# Reading a minibinder's interface with inorganic pyrophosphatase

The surface this binder covers has three parts: a helix bearing both charged and hydrophobic side chains, neighbouring strands, and loops with exposed backbone. It belongs to an inorganic pyrophosphatase from the Terrabacteria group, and the binder is a helical protein of 79 residues.

Target sequence: MANDNLVVDAFIEIPRGSQNKYEYDEKAGAYRLDRVLYSPMHYPADYGHLKKTLALDGDPLDILVLTTFPTFPGCIISSRVIGVLLMSDDKGQDEKLLGVPVDDPRWDDVHSLEDIPRHTLKEIEHFFKVYKDLENKVTRIDRWEDAAFARNLYRECVDRFNG

Starting binder: DDDLYADMSEEQLLAQYEFRERRMEDRSKILEGFIEEYEEQGDEEKAEETRRAYREQMRIMRRQLRRFLRRARRVLRRQ

Here is the predicted structure of the unmutated complex.
Amino acid sequence: MANDNLVVDAFIEIPRGSQNKYEYDEKAGAYRLDRVLYSPMHYPADYGHLKKTLALDGDPLDILVLTTFPTFPGCIISSRVIGVLLMSDDKGQDEKLLGVPVDDPRWDDVHSLEDIPRHTLKEIEHFFKVYKDLENKVTRIDRWEDAAFARNLYRECVDRFNG
Amino acid sequence: DDDLYADMSEEQLLAQYEFRERRMEDRSKILEGFIEEYEEQGDEEKAEETRRAYREQMRIMRRQLRRFLRRARRVLRRQ
Repeated sequence: MANDNLVVDAFIEIPRGSQNKYEYDEKAGAYRLDRVLYSPMHYPADYGHLKKTLALDGDPLDILVLTTFPTFPGCIISSRVIGVLLMSDDKGQDEKLLGVPVDDPRWDDVHSLEDIPRHTLKEIEHFFKVYKDLENKVTRIDRWEDAAFARNLYRECVDRFNG
Repeated sequence: DDDLYADMSEEQLLAQYEFRERRMEDRSKILEGFIEEYEEQGDEEKAEETRRAYREQMRIMRRQLRRFLRRARRVLRRQ
């Protein structure tokens, strides 16, 4: 089993622990506070997207990065992708890659979902299952998939972006 | 002209094709489930909105599968 995990630049929008939901406003050249989450919930990991990708919902492909310390909006983290959370709503599937930093030796031994605590995966699932309940929006958690699936999904989203 | 698949074998290209087909089937089932739920609730406006999303996403995925097959054919000719 070679270490052939996908490595990507994660463009971080929301740091771990934030109840603030930030979104970059290209016209303003700055981050906007899109909203404070309606639930007393905090992002369980640094959260952002991958430039030059396009998911079927018209947005870039999302990524969560497990960091030793939270970063900040606009930070780029070179990340090894270890899996993907598949979840859905009435606009279809919403995919969230899961990665770890390549430049932090504390994460060097993490290459798959089995290499991190199972409860960490449960906390991520729970956050996304319920974080919009008070906004009256329905989400469903479908399943986790491995790094090979995540790599294939990434290829699909890059192809879509390139047309 | 970057080619993500340039070094893939025929077997690997088949696996990528099968991956994309499964993705289309999964997406279809998800959206059909939401449509059925909205129909049971009597929310025809939401059901129709979801049907439009379903048709558009399937159209996009079918177009992309055709483009993938053309690319795969070119890669295999170079081998």

All structures and outcomes here come from computation, with none measured by experiment. Each round changes the running best and is compared with it. Changes always belong to the binder, and target residues are marked as such.

## The target's helix and the loop around D90

Round 1. What happens to binding when the binder carries F19S+T50H+R67N?

Result: Predicted binding deteriorates sharply. In the binder's second helix, F19 lies against target F149, N152 and L153, while serine reaches only N152. In the third helix, H50 gains a hydrogen bond to the backbone of target D90, but N67 loses the hold on target G163. The cost cannot be assigned to one change.

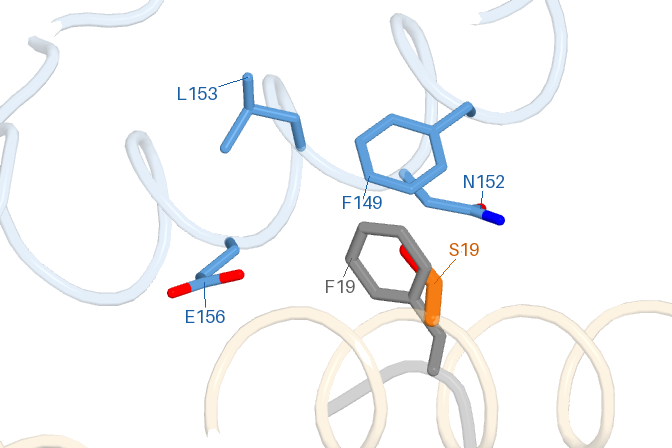
F19S near target F149, N152, L153 and E156, with the old side chain gray, the new one orange and target residues blue. The close-ups each come from a single predicted structure, whose polar contacts are dashed; the text goes by what most predictions agree on, which may be fewer bonds.

Round 2. After F34W, does the binder hold the target more or less avidly?

Result: More avidly, the model suggests. Tryptophan, in the second helix, keeps phenylalanine's contacts with target D89, D90 and R140, reaches V138, and hydrogen-bonds to S88 and the D89 backbone. A larger ring with a hydrogen-bond donor probably suits this partly polar patch. F34W joins the running best.

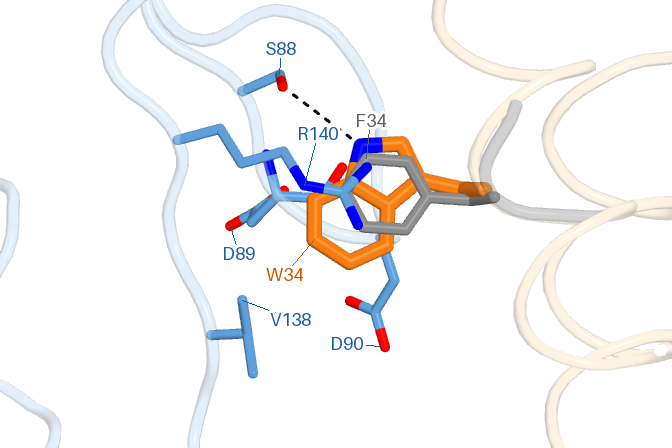
F34W among target S88, D89, D90, V138 and R140.

Round 3. Is F19L+Q57R+Q64F deleterious?

Result: Yes, predicted binding weakens. L19 loses target F149 and L153. In the third helix, R57 gives up a hydrogen bond to the backbone of target K91, and F64 rests against target R160 without glutamine's hydrogen bond. Any of these losses could contribute.

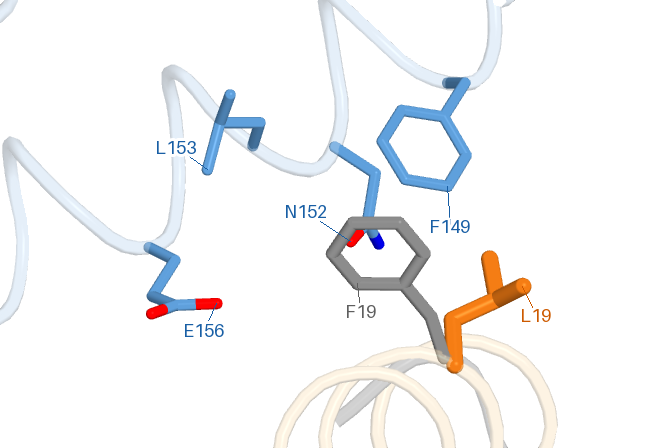
F19L beside target F149, N152, L153 and E156.

Round 4. If the binder carried Y5Q+R20N+Q57E, would binding get stronger?

Result: No, it is predicted to weaken greatly. Position 5, in the first helix, only grazes the target before and after. N20 loses arginine's salt bridge to target D159. E57 loosens against target L56 and, lacking glutamine's side-chain donor, loses the bond to the K91 backbone.

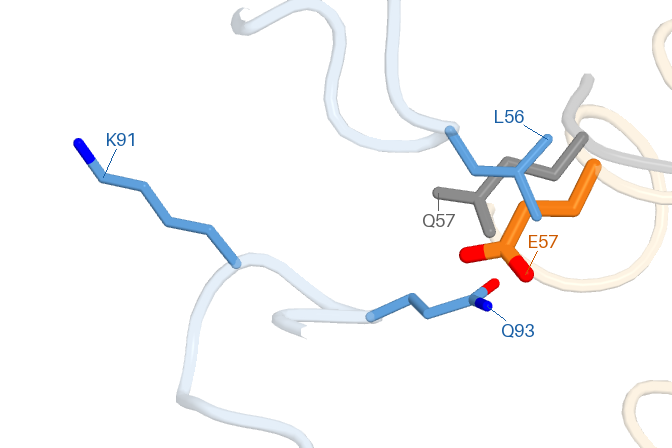
Q57E near target L56, K91 and Q93.

## Along the binder's second helix

Round 5. What would you expect from R27M+L31I+E37D?

Result: Expect roughly unchanged binding. M27 loses the salt bridge to target E95 and the backbone bond to Q93, and I31 lets go of target G92. D37 preserves the salt bridge to target R140. New contacts elsewhere, with target D90 and K91, may compensate.

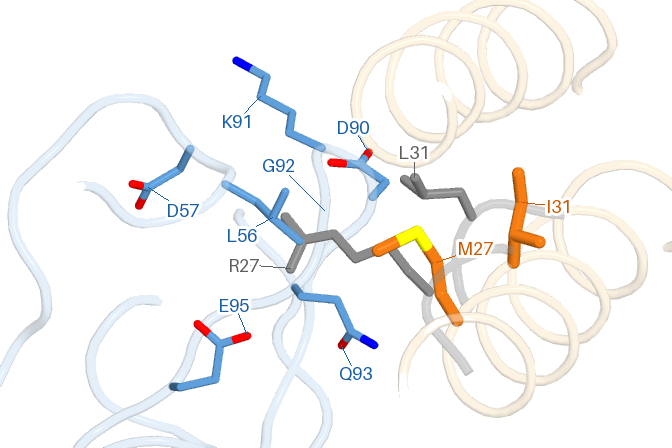
R27M+L31I near target L56, Q93, E95 and the D90–G92 loop.

Round 6. What would R27M+L31R+R67G do to binding strength, if anything?

Result: Probably nothing, by the prediction. M27 still touches target L56 and Q93, while R31 and G67 make no lasting contact. Losing R67's hold on target G163 is tolerable here, so that loss alone seems unlikely to explain round 1.

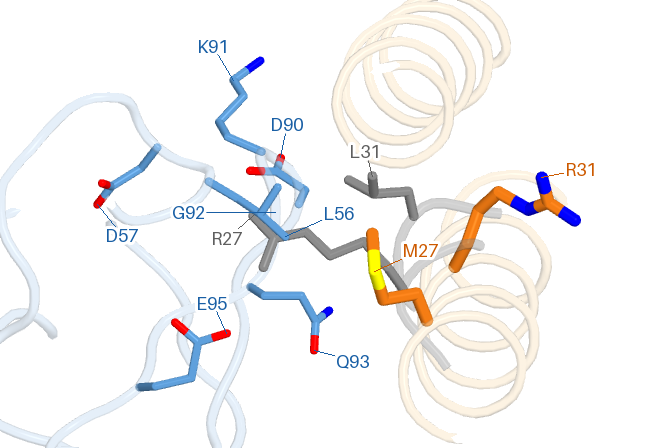
R27M+L31R near target L56, Q93, E95 and the D90–G92 loop.

Round 7. How does binding respond to I30V?

Result: Predicted binding stays level. Valine is one carbon smaller yet still sits against target G92 and Q93, so either branched side chain appears sufficient.

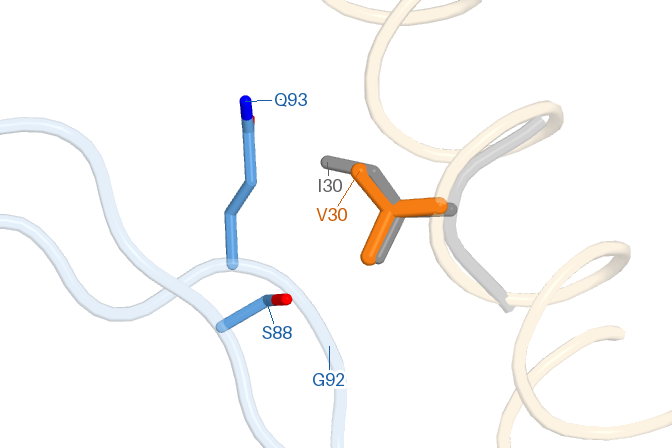
I30V beside target S88, G92 and Q93.

Round 8. After L4V+F19L+E37H, is the target held more or less avidly?

Result: Much less avidly, according to the model. Position 4 remains marginal beside target R155, and L19 again loses target F149 and L153. H37 replaces the salt bridge to target R140 with a hydrogen bond. The changes come together, so their shares are unknown.

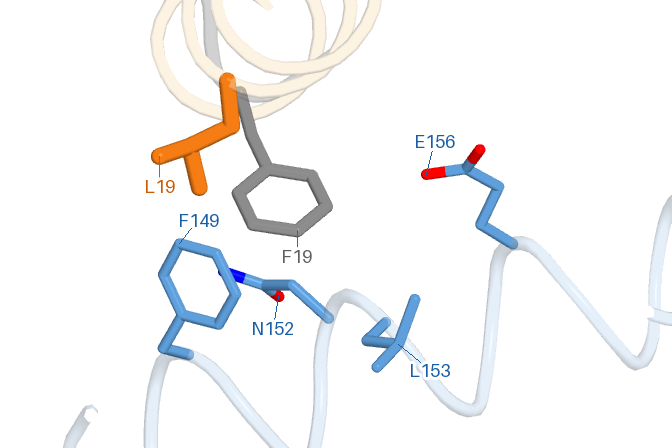
F19L against target F149, N152, L153 and E156.

Round 9. Does L31M+Y38W+Q57M harm binding?

Result: No, it is predicted to be neutral. Position 31 shifts from target G92 to K91, and W38 stays against target D90 without tyrosine's hydrogen bond. M57 only brushes target L56 and loses the K91 backbone bond, suggesting that this bond is dispensable.

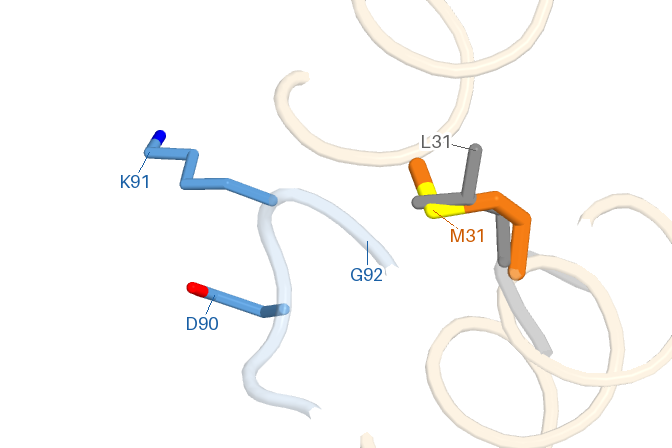
L31M near target D90, K91 and G92.

Round 10. Would E37A strengthen binding?

Result: No, predicted binding stays about the same. Alanine removes the salt bridge to target R140 and scarcely touches it. Salt bridges often give little net gain, because both charges must shed water to pair. Losing this one probably does not explain round 8.

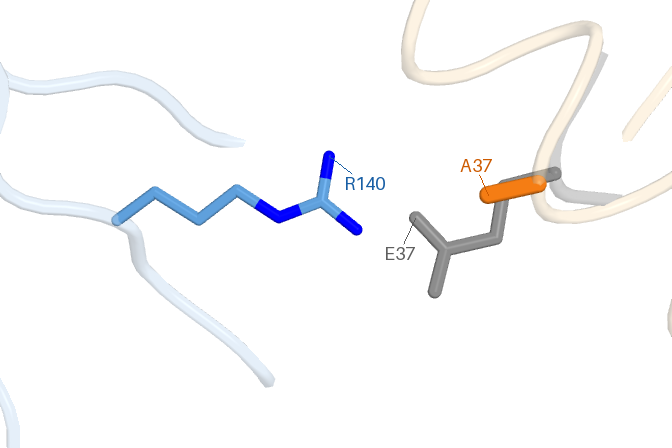
E37A opposite target R140.

## The target's F149 patch and the D90 loop

Round 11. What should you expect from F19S+W34S+R71N?

Result: Expect much weaker binding. S19 keeps only target N152, and S34 loses the whole spread of contacts around target D89, V138 and R140. N71, in the third helix, drops the salt bridge to target D159. Given round 2, removing tryptophan is a plausible contributor.

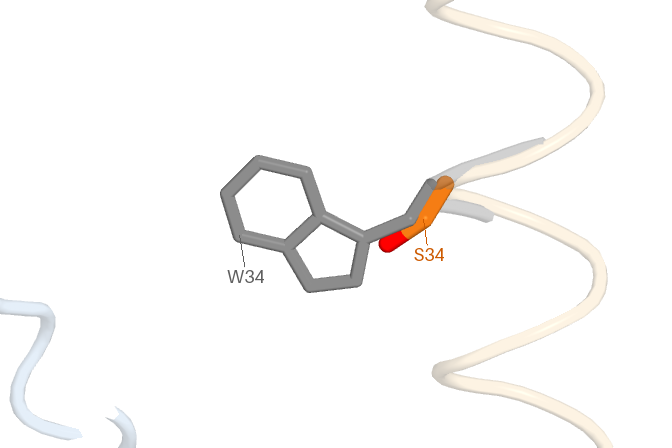
W34S, with the old binder laid onto the new pose and no target residue close enough to draw.

Round 12. What might F19V+K46H+Q57D do to binding strength?

Result: Weaken it greatly, the model predicts. V19 keeps target F149 and N152 but loses L153. H46, in the third helix, gives up a salt bridge to target D90, and D57 touches target L56 without bonding to K91. As in round 4, an acid at 57 accompanies the loss of binder R27's salt bridge to target E95.

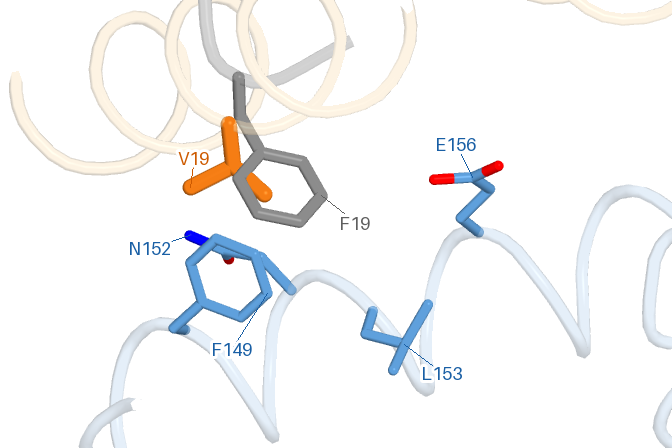
F19V beside target F149, N152, L153 and E156.

Round 13. What happens when the binder carries D1S+F19S+A53R?

Result: Predicted binding improves. Position 1 stays clear of the target, and S19 again keeps only target N152. In the third helix, where alanine made no lasting contact, R53 lies along target K91 and hydrogen-bonds to the D90 backbone. That reach to an acidic loop may explain the gain, though it is not isolated. F19 is evidently not essential, despite the earlier declines. All three changes are carried forward.

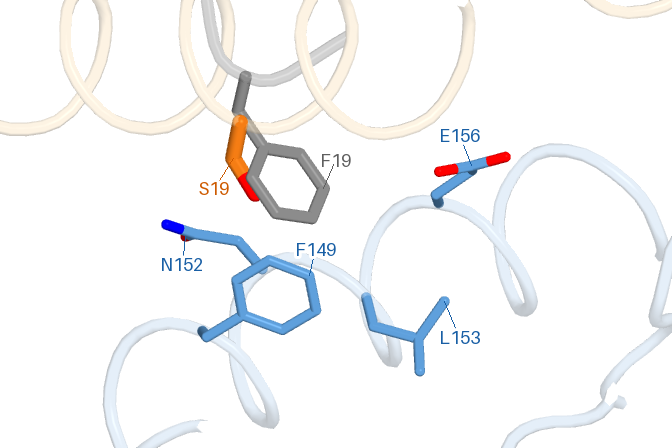
F19S near target F149, N152, L153 and E156.

## Around target R155 and R160

Round 14. After R27Q, is binding more or less avid?

Result: Apparently neither, as predicted binding looks unchanged. Glutamine keeps contact with target L56 and Q93. It loses salt bridges to target E95 and E156 but also removes a positive charge near target R160, and these effects may cancel.

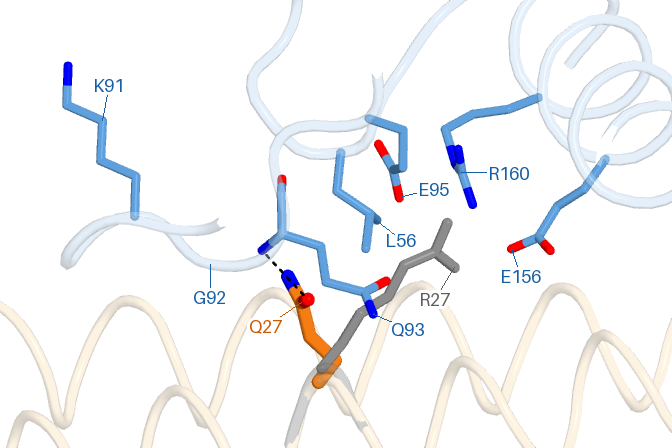
R27Q among target L56, Q93, E95, E156 and R160.

Round 15. Is M8G deleterious?

Result: Yes, predicted binding weakens. M8, in the loop after the first helix, rests against target R155, and glycine loses that contact. Arginine's hydrocarbon stem probably suits a nonpolar neighbour, and glycine may also loosen the loop.

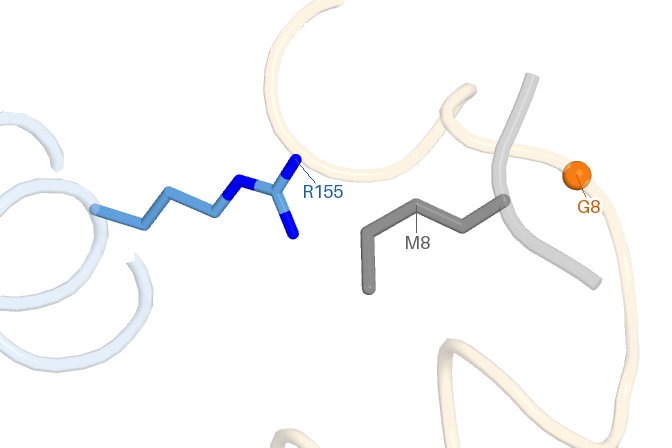
M8G beside target R155.

Round 16. Would M8L+T50V+R71K make binding stronger?

Result: Yes, it is predicted to strengthen. L8 keeps the contact with target R155, V50 grazes target D90 as threonine did, and K71 preserves the salt bridge to target D159. Elsewhere, binder L4 gains contact with target D159, and binder R67 with target G163. The changed residues' own contacts do not explain the gain. All three are kept.

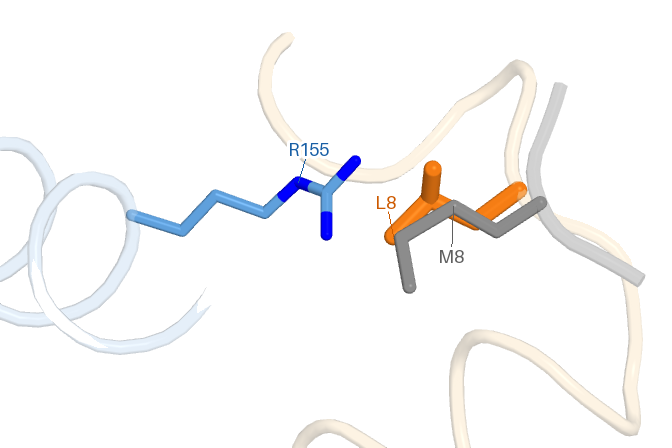
M8L beside target R155.

## What this target wants from a binder

The best design overall carries D1S+M8L+F19S+F34W+T50V+A53R+R71K. It is predicted to bind far better than the start, with a confidently modelled interface.

Final binder: SDDLYADLSEEQLLAQYESRERRMEDRSKILEGWIEEYEEQGDEEKAEEVRRRYREQMRIMRRQLRRFLRKARRVLRRQ

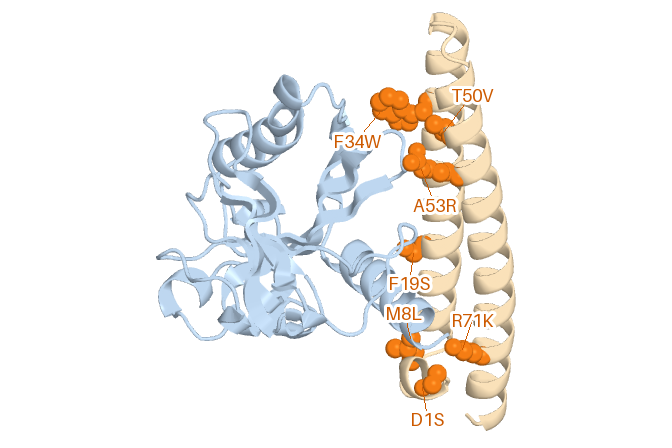
The whole final complex, with the target pale blue, the binder pale orange and side chains that differ from the start as orange spheres.

The predictions favor tryptophan at binder position 34, spanning target D89, D90, V138 and R140, and a sizeable nonpolar side chain at 8, against target R155. Single changes support both. With less certainty, they favor arginine at 53, reaching the target's D90 backbone, and positive residues at 20 and 71, paired with target D159. Binder Q57, I60 and M61 cover target L56, and Q64 hydrogen-bonds to target R160, though none is tested alone.

Binder positions 27, 30, 31 and 37 tolerate substitution. Position 19 depends on context: most designs that shrink it fare worse, yet the best has serine there, with binder R23 covering target F149 and L153.

The predictions argue against glycine at 8. They also caution against serine at 34 and charged residues at 57, although those appear only in combination with other changes.